Side-chain replacements in an antibody Fv directed at ThiS

The site on the bacterial thiamine biosynthesis protein ThiS posed a mixed chemical problem. Its strands interspersed aliphatic side chains with threonines and lysines, while its loops presented histidines and exposed backbone. A binder had to cover the nonpolar patches without leaving polar groups buried and unpaired.

Target sequence: MKVKVLKLGEAAKEVEVSEGATVEHVIQSSGFNREHMTVTLNGHPTFDTSPVQDGDVLTMNPHIKGGQI

Starting Fv: VH: QVQLQQSGPELVRPGVSVKISCKGSGYTFTDYAMHWVKQSHAESLEWIGVIFPVFGSANYNQKFKDKATMTVDISSSTAYLELARLTSEDSAIYYCARIDVGILALDYWGQGTLVTVSS VL: DIVMTQTPKFLLVSAGDKVTITCKASQSVEEYLTWYQQKPGQSPKLLIYYADDRYAGVPDRFTGSGYGTDFTFTISTVQAEDLAVYFCQQVYGTPATFGGGTKVEIK

Predicted starting complex, target first:
Amino acid sequence: MKVKVLKLGEAAKEVEVSEGATVEHVIQSSGFNREHMTVTLNGHPTFDTSPVQDGDVLTMNPHIKGGQI
Amino acid sequence: QVQLQQSGPELVRPGVSVKISCKGSGYTFTDYAMHWVKQSHAESLEWIGVIFPVFGSANYNQKFKDKATMTVDISSSTAYLELARLTSEDSAIYYCARIDVGILALDYWGQGTLVTVSS
Amino acid sequence: DIVMTQTPKFLLVSAGDKVTITCKASQSVEEYLTWYQQKPGQSPKLLIYYADDRYAGVPDRFTGSGYGTDFTFTISTVQAEDLAVYFCQQVYGTPATFGGGTKVEIK
Repeated sequence: MKVKVLKLGEAAKEVEVSEGATVEHVIQSSGFNREHMTVTLNGHPTFDTSPVQDGDVLTMNPHIKGGQI
Repeated sequence: QVQLQQSGPELVRPGVSVKISCKGSGYTFTDYAMHWVKQSHAESLEWIGVIFPVFGSANYNQKFKDKATMTVDISSSTAYLELARLTSEDSAIYYCARIDVGILALDYWGQGTLVTVSS
Repeated sequence: DIVMTQTPKFLLVSAGDKVTITCKASQSVEEYLTWYQQKPGQSPKLLIYYADDRYAGVPDRFTGSGYGTDFTFTISTVQAEDLAVYFCQQVYGTPATFGGGTKVEIK
């Protein structure tokens, strides 16, 4: 199955993963660094252990915490 | 400077369709998802859905699945919302808004497009 | 759908008063709560994200707090320019639902 990956400032990718794959597997297949990233699945917060489906959109942006970081 | 410029107001009869445009400028259009929001009165905001311009794929609020179609034209940096088979309940202001995933918030909004469905 | 119950619906206050608005979610949305301001005739503007973080350029009289189901938005000393409708939005679940809004008027 194919999952779409969007990271701010990078070329958009499609990654192919096995049926039953998780967000973590998609991130690993994308080659993008997971550290300090906010990750969403179809526009909503997700866990690395969350399952993915064909045609899902995973987005990754640098985690931003105002003023206190 | 980020700007989202929407098309002008629409006055239409029941049963027709309308297509609203939202042109993004001052940023890389394909880097950000675009949301659509309906405001039917001053204190009623409803999320319609999100579209990812780089892929053209969309995720809809189930309530709007049979009413709304979101599309993009990357070459013109323009998002579109089409509303089908309009009724008086579709009379509203429709906004496009950009999401910043790092903050999970709609940081820039279009000026809104008024749709009036009259009998 | 996650229901956002926003109270009060209306406030009539004097300049310099403290304004307090609450949003209660029908289930936990963790910190994924956003506050918007909509002045008359304008589009909504982002004020607070992640429940308590001020967006760039937002005056520090605007504060947010809360986690889970109970959220509070405060204007410490309201000014005439703060006349607006204020909305909370949860972005935890689909659909991303809004509160019913709070109209703040200055007498």

All structures and binding outcomes here were computed, not measured. Binder residues are marked HC (heavy chain) or LC (light chain), unmarked residues belong to the target, and numbering is sequential along each chain. Each step tested one replacement against the reference, the best design up to that point.

In the first step, HC F52I moved predicted binding downward. The phenylalanine had rested against N42, V57 and T59, and the variant gave no reliable pose. A branched side chain may have been a poor substitute for the flat ring.

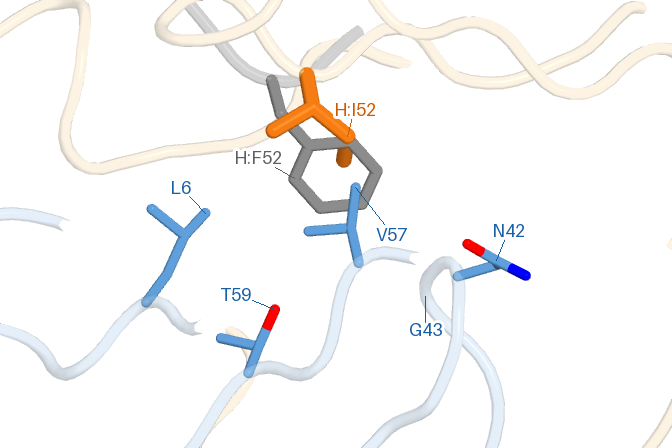
HC F52I beside target L6, N42, G43, V57 and T59, with the old side chain gray, the new one orange and target residues blue. Throughout, dashed lines are the polar contacts of just the one model drawn; a bond that most other predictions lack is treated as absent in the text.

LC D53G was predicted to bind about as well as the reference. The aspartate had formed a salt bridge with K65 and a hydrogen bond to the G66 backbone, whereas glycine made no lasting contact. Neighboring LC D52, also paired with K65, may have sufficed. The aspartate was retained.

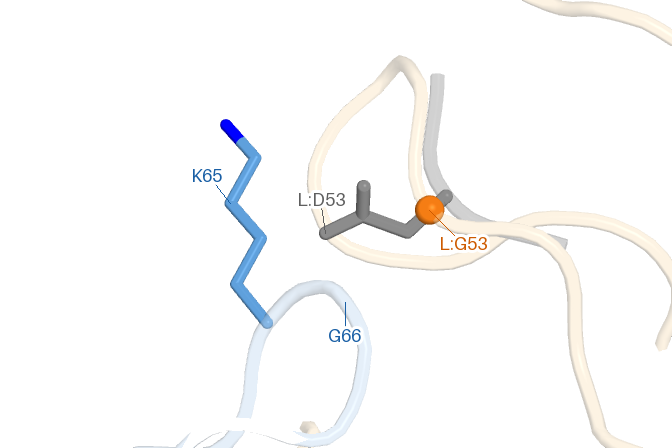
LC D53G beside target K65 and G66.

With HC I103R, predicted binding rose, and this design became the reference. Arginine lay against I64 as isoleucine had. LC Y50 gained a hydrogen bond to H63, while HC F52 lost contact with T59 and HC L104 with P45. The long arginine stem apparently preserved nonpolar contact while adding a polar tip.

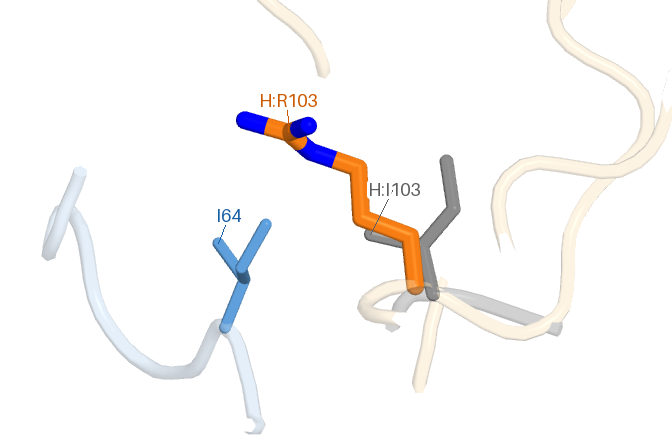
HC I103R beside target I64.

LC Y50M lowered modelled binding. The tyrosine had hydrogen-bonded to T38 and H63, lain along H63, I64 and K65, and bonded to K65 through its backbone. Methionine, lacking both ring and hydroxyl, kept only the contact with H63, which plausibly explained the decline.

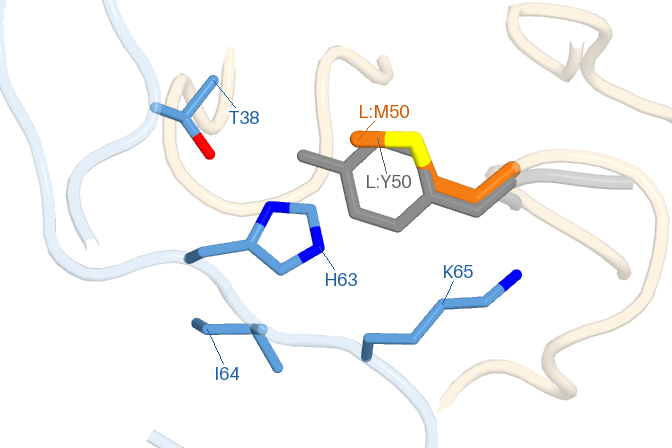
LC Y50M beside target T38, H63, I64 and K65.

LC G93L probably bound worse than the reference, according to the model. Glycine had only grazed H44, and leucine found no stable partner, although HC L104 regained P45. The contacts did not explain the loss, but the loop may have needed glycine's flexibility.

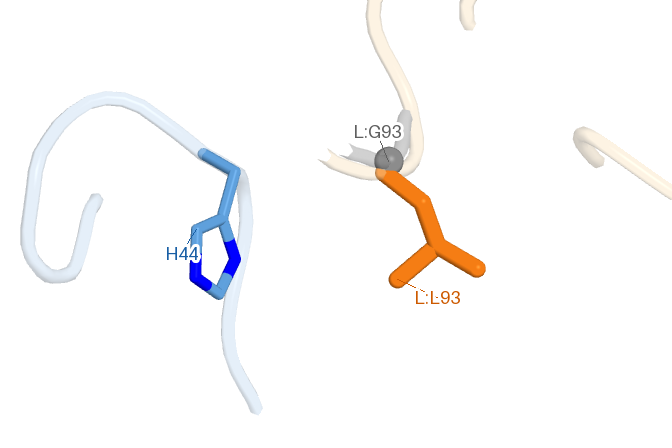
LC G93L beside target H44.

For LC T94N, computed binding was up, and the replacement was carried forward. Threonine had both touched and hydrogen-bonded to H44, whereas asparagine kept only the packing contact in this model. HC L104 recovered its contact with P45, so the benefit may have been indirect.

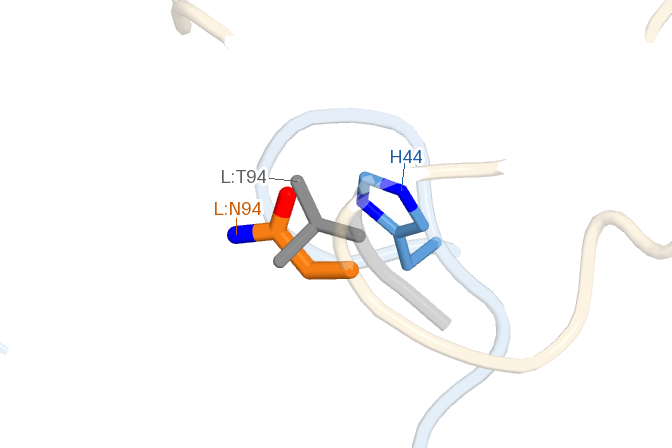
LC T94N beside target H44.

After HC F55Y, predicted binding fell sharply. Phenylalanine had nestled among K4, V5, A12 and V57. Tyrosine kept most of this packing and hydrogen-bonded to the backbone of V5 and K13, but HC S57 lost its bond to K4 and HC V101 its contact with T59. Accommodating the hydroxyl seemingly cost more than the new bonds returned.

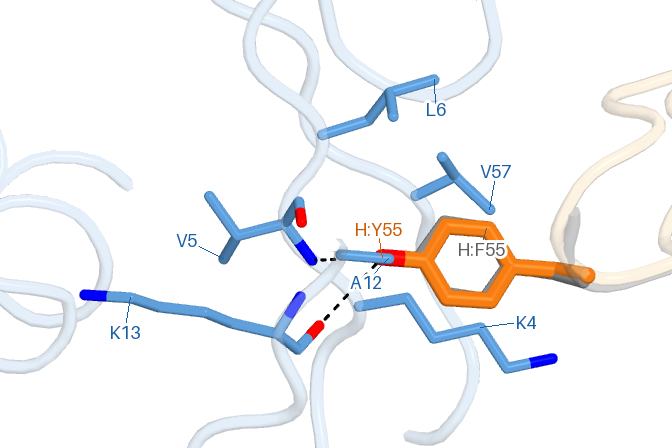
HC F55Y beside target K4, V5, L6, A12, K13 and V57.

LC Y92G was expected to bind much like the reference and was not adopted. The tyrosine had merely brushed H44, P45 and F47, and glycine remained marginally in touch with P45. This ring evidently contributed little.

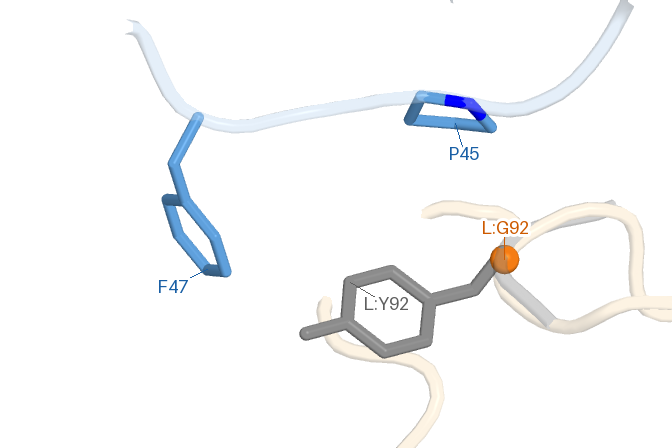
LC Y92G beside target P45 and F47.

With HC F52Q, modelled binding was far below the reference. The ring had been seated on N42 and V57, and glutamine, like isoleucine earlier, yielded no dependable pose. Losses with both a polar and an aliphatic residue suggested that the aromatic shape mattered.

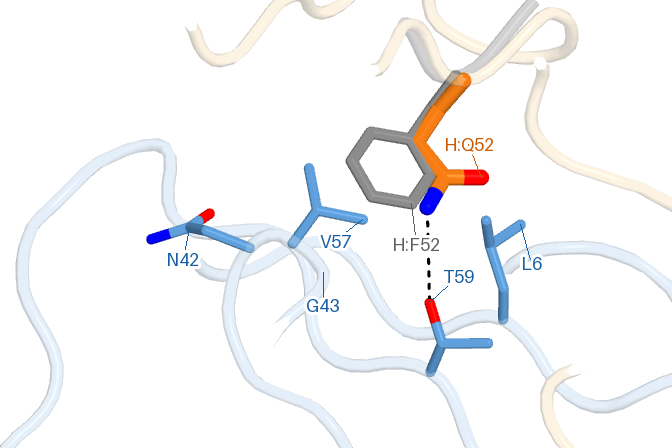
HC F52Q beside target L6, N42, G43, V57 and T59.

LC N94D moved predicted binding neither up nor down, and asparagine stayed. Both residues lay against H44. Because they are nearly identical in shape, geometry appeared to matter more here than charge.

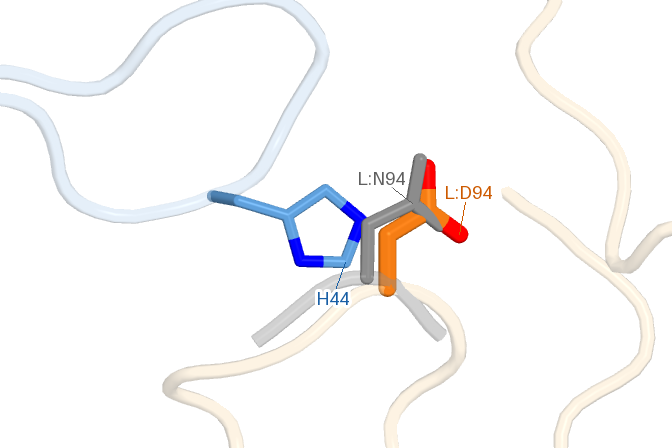
LC N94D beside target H44.

HC G102I probably bound the same as the reference in the model, so glycine was kept. Isoleucine traded a backbone-to-backbone hydrogen bond with I64 for packing against it. HC V101 reached L8, HC L104 reached T40, and the LC V91 backbone bonded to H44. However, HC F55 left V5, HC V101 left T59 and HC R103 left I64, and these shifts apparently cancelled out.

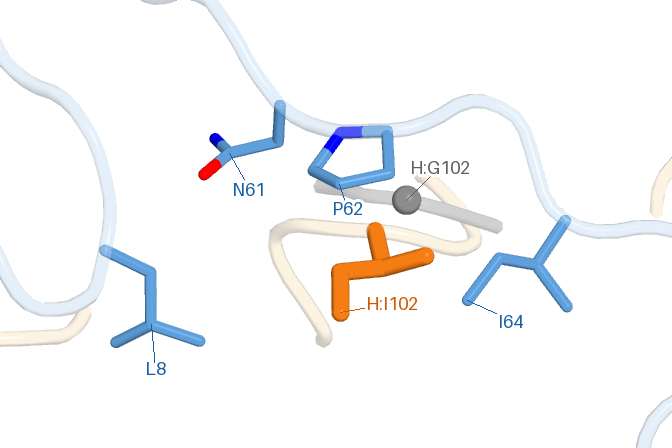
HC G102I beside target L8, N61, P62 and I64.

For HC L104I, computed binding was down. Isoleucine kept leucine's contacts with T38 and P45 and added T40, while LC Y49 reached I64 and LC Y50 packed against K65. Yet LC Y50 lost its hydrogen bond to H63, which may have outweighed the extra packing.

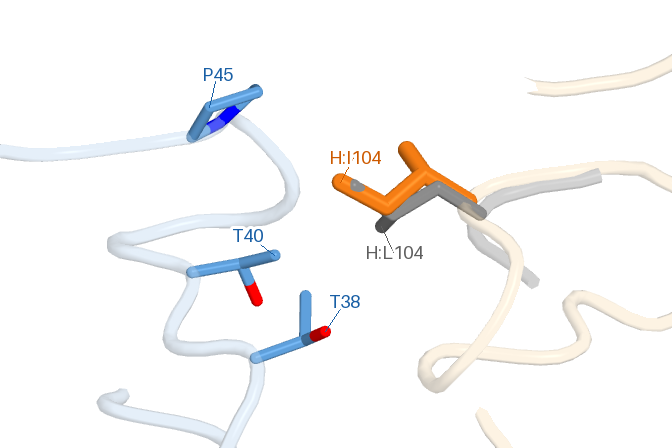
HC L104I beside target T38, T40 and P45.

HC R103Y shifted predicted binding downward. In the reference, arginine both covered I64 and hydrogen-bonded to the Q68 backbone. Tyrosine kept only the I64 contact, and the bond from LC Y50 to H63 disappeared despite new packing by HC V101 and LC Y49. Of the residues tried here, only arginine appeared to support both hydrogen bonds.

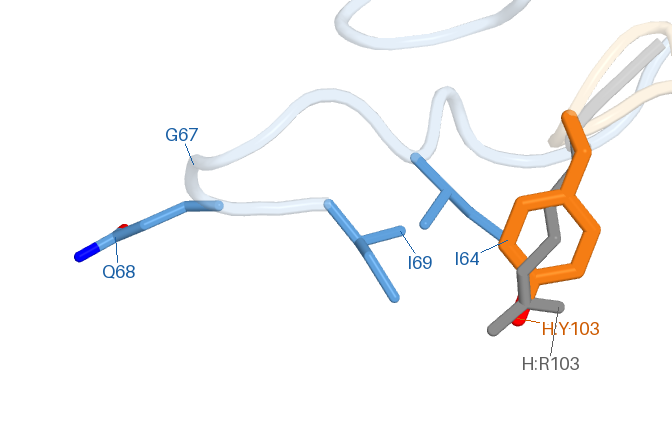
HC R103Y beside target I64, G67, Q68 and I69.

HC G102P was predicted to bind worse than the reference. Proline preserved glycine's backbone bond with I64 and added packing against N61 and I64, while HC V101 lost T59. Since isoleucine had been tolerated, proline's constraint on the backbone was a likelier cause than bulk.

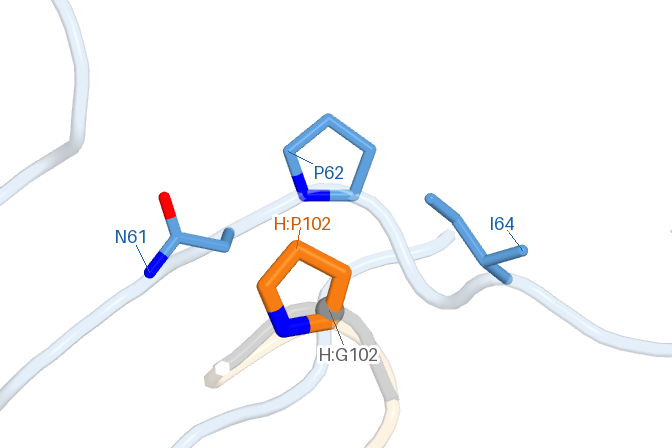
HC G102P beside target N61, P62 and I64.

With HC V50S, modelled binding dropped. Valine had only skimmed N42, and serine made no persistent contact. HC L104 gained T40, but HC N59 lost its hydrogen bond to the N42 backbone and HC V101 lost T59. The valine may therefore have served to position its neighbors.

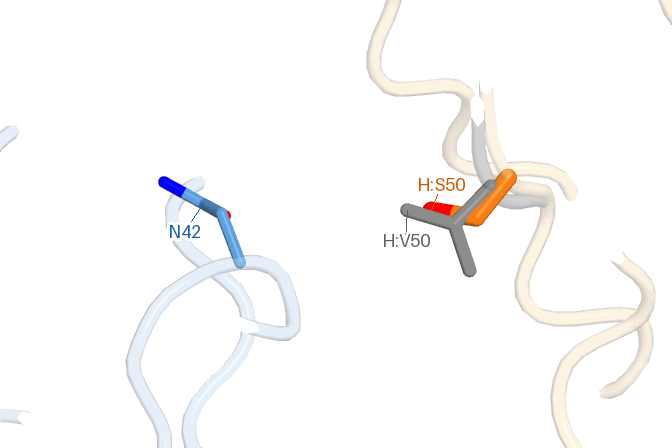
HC V50S beside target N42.

LC V91I moved predicted binding upward and was adopted. Valine had sat at the edge of H44 and P45, whereas isoleucine hydrogen-bonded to H44 through its backbone. HC N59 also bonded to H44, HC L104 gained T40, and HC V101 exchanged T59 for L8. The larger side chain probably adjusted how the loops sat around the histidine.

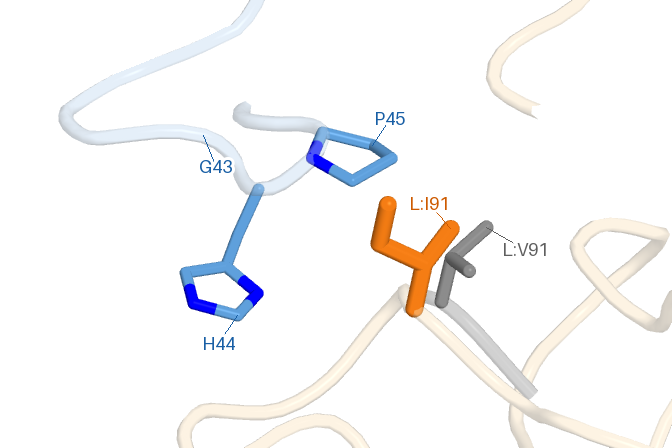
LC V91I beside target G43, H44 and P45.

The best design overall combined HC I103R, LC T94N and LC V91I. It was predicted to bind far better than the starting Fv, with a confidently modelled interface.

Final Fv: VH: QVQLQQSGPELVRPGVSVKISCKGSGYTFTDYAMHWVKQSHAESLEWIGVIFPVFGSANYNQKFKDKATMTVDISSSTAYLELARLTSEDSAIYYCARIDVGRLALDYWGQGTLVTVSS VL: DIVMTQTPKFLLVSAGDKVTITCKASQSVEEYLTWYQQKPGQSPKLLIYYADDRYAGVPDRFTGSGYGTDFTFTISTVQAEDLAVYFCQQIYGNPATFGGGTKVEIK

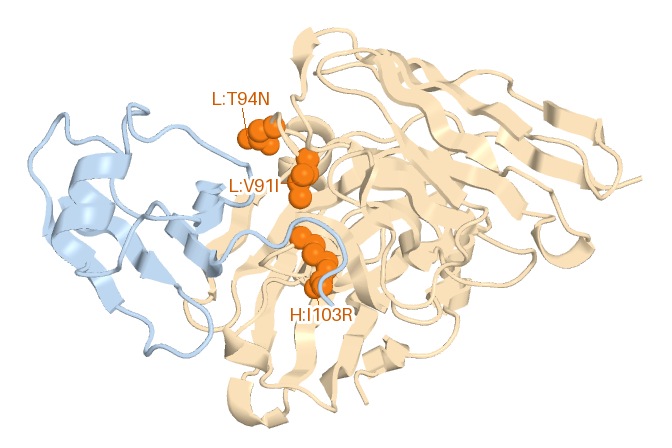
The final complex, with the target pale blue, the binder pale orange and side chains that differ from the start shown as orange spheres.

On the target's strands, the predictions favored phenylalanine at HC 52, over N42, V57 and T59, and at HC 55, among K4, V5, A12 and V57. Along the stretch from H63 to Q68, they favored tyrosine at LC 50 for its ring and hydroxyl, and arginine at HC 103 for covering I64 while reaching the Q68 backbone. Leucine was preferred at HC 104, against T38, T40 and P45. Around H44, they favored isoleucine at LC 91, glycine at LC 93 and asparagine or aspartate at LC 94, with valine at HC 50 near N42.

LC 53 and LC 92 each tolerated glycine, and HC 102 tolerated isoleucine. The predictions argued against removing the ring at HC 52 or LC 50, adding a hydroxyl at HC 55, placing bulk at LC 93, putting proline at HC 102, or accepting extra packing at the expense of the hydrogen bond between LC Y50 and H63.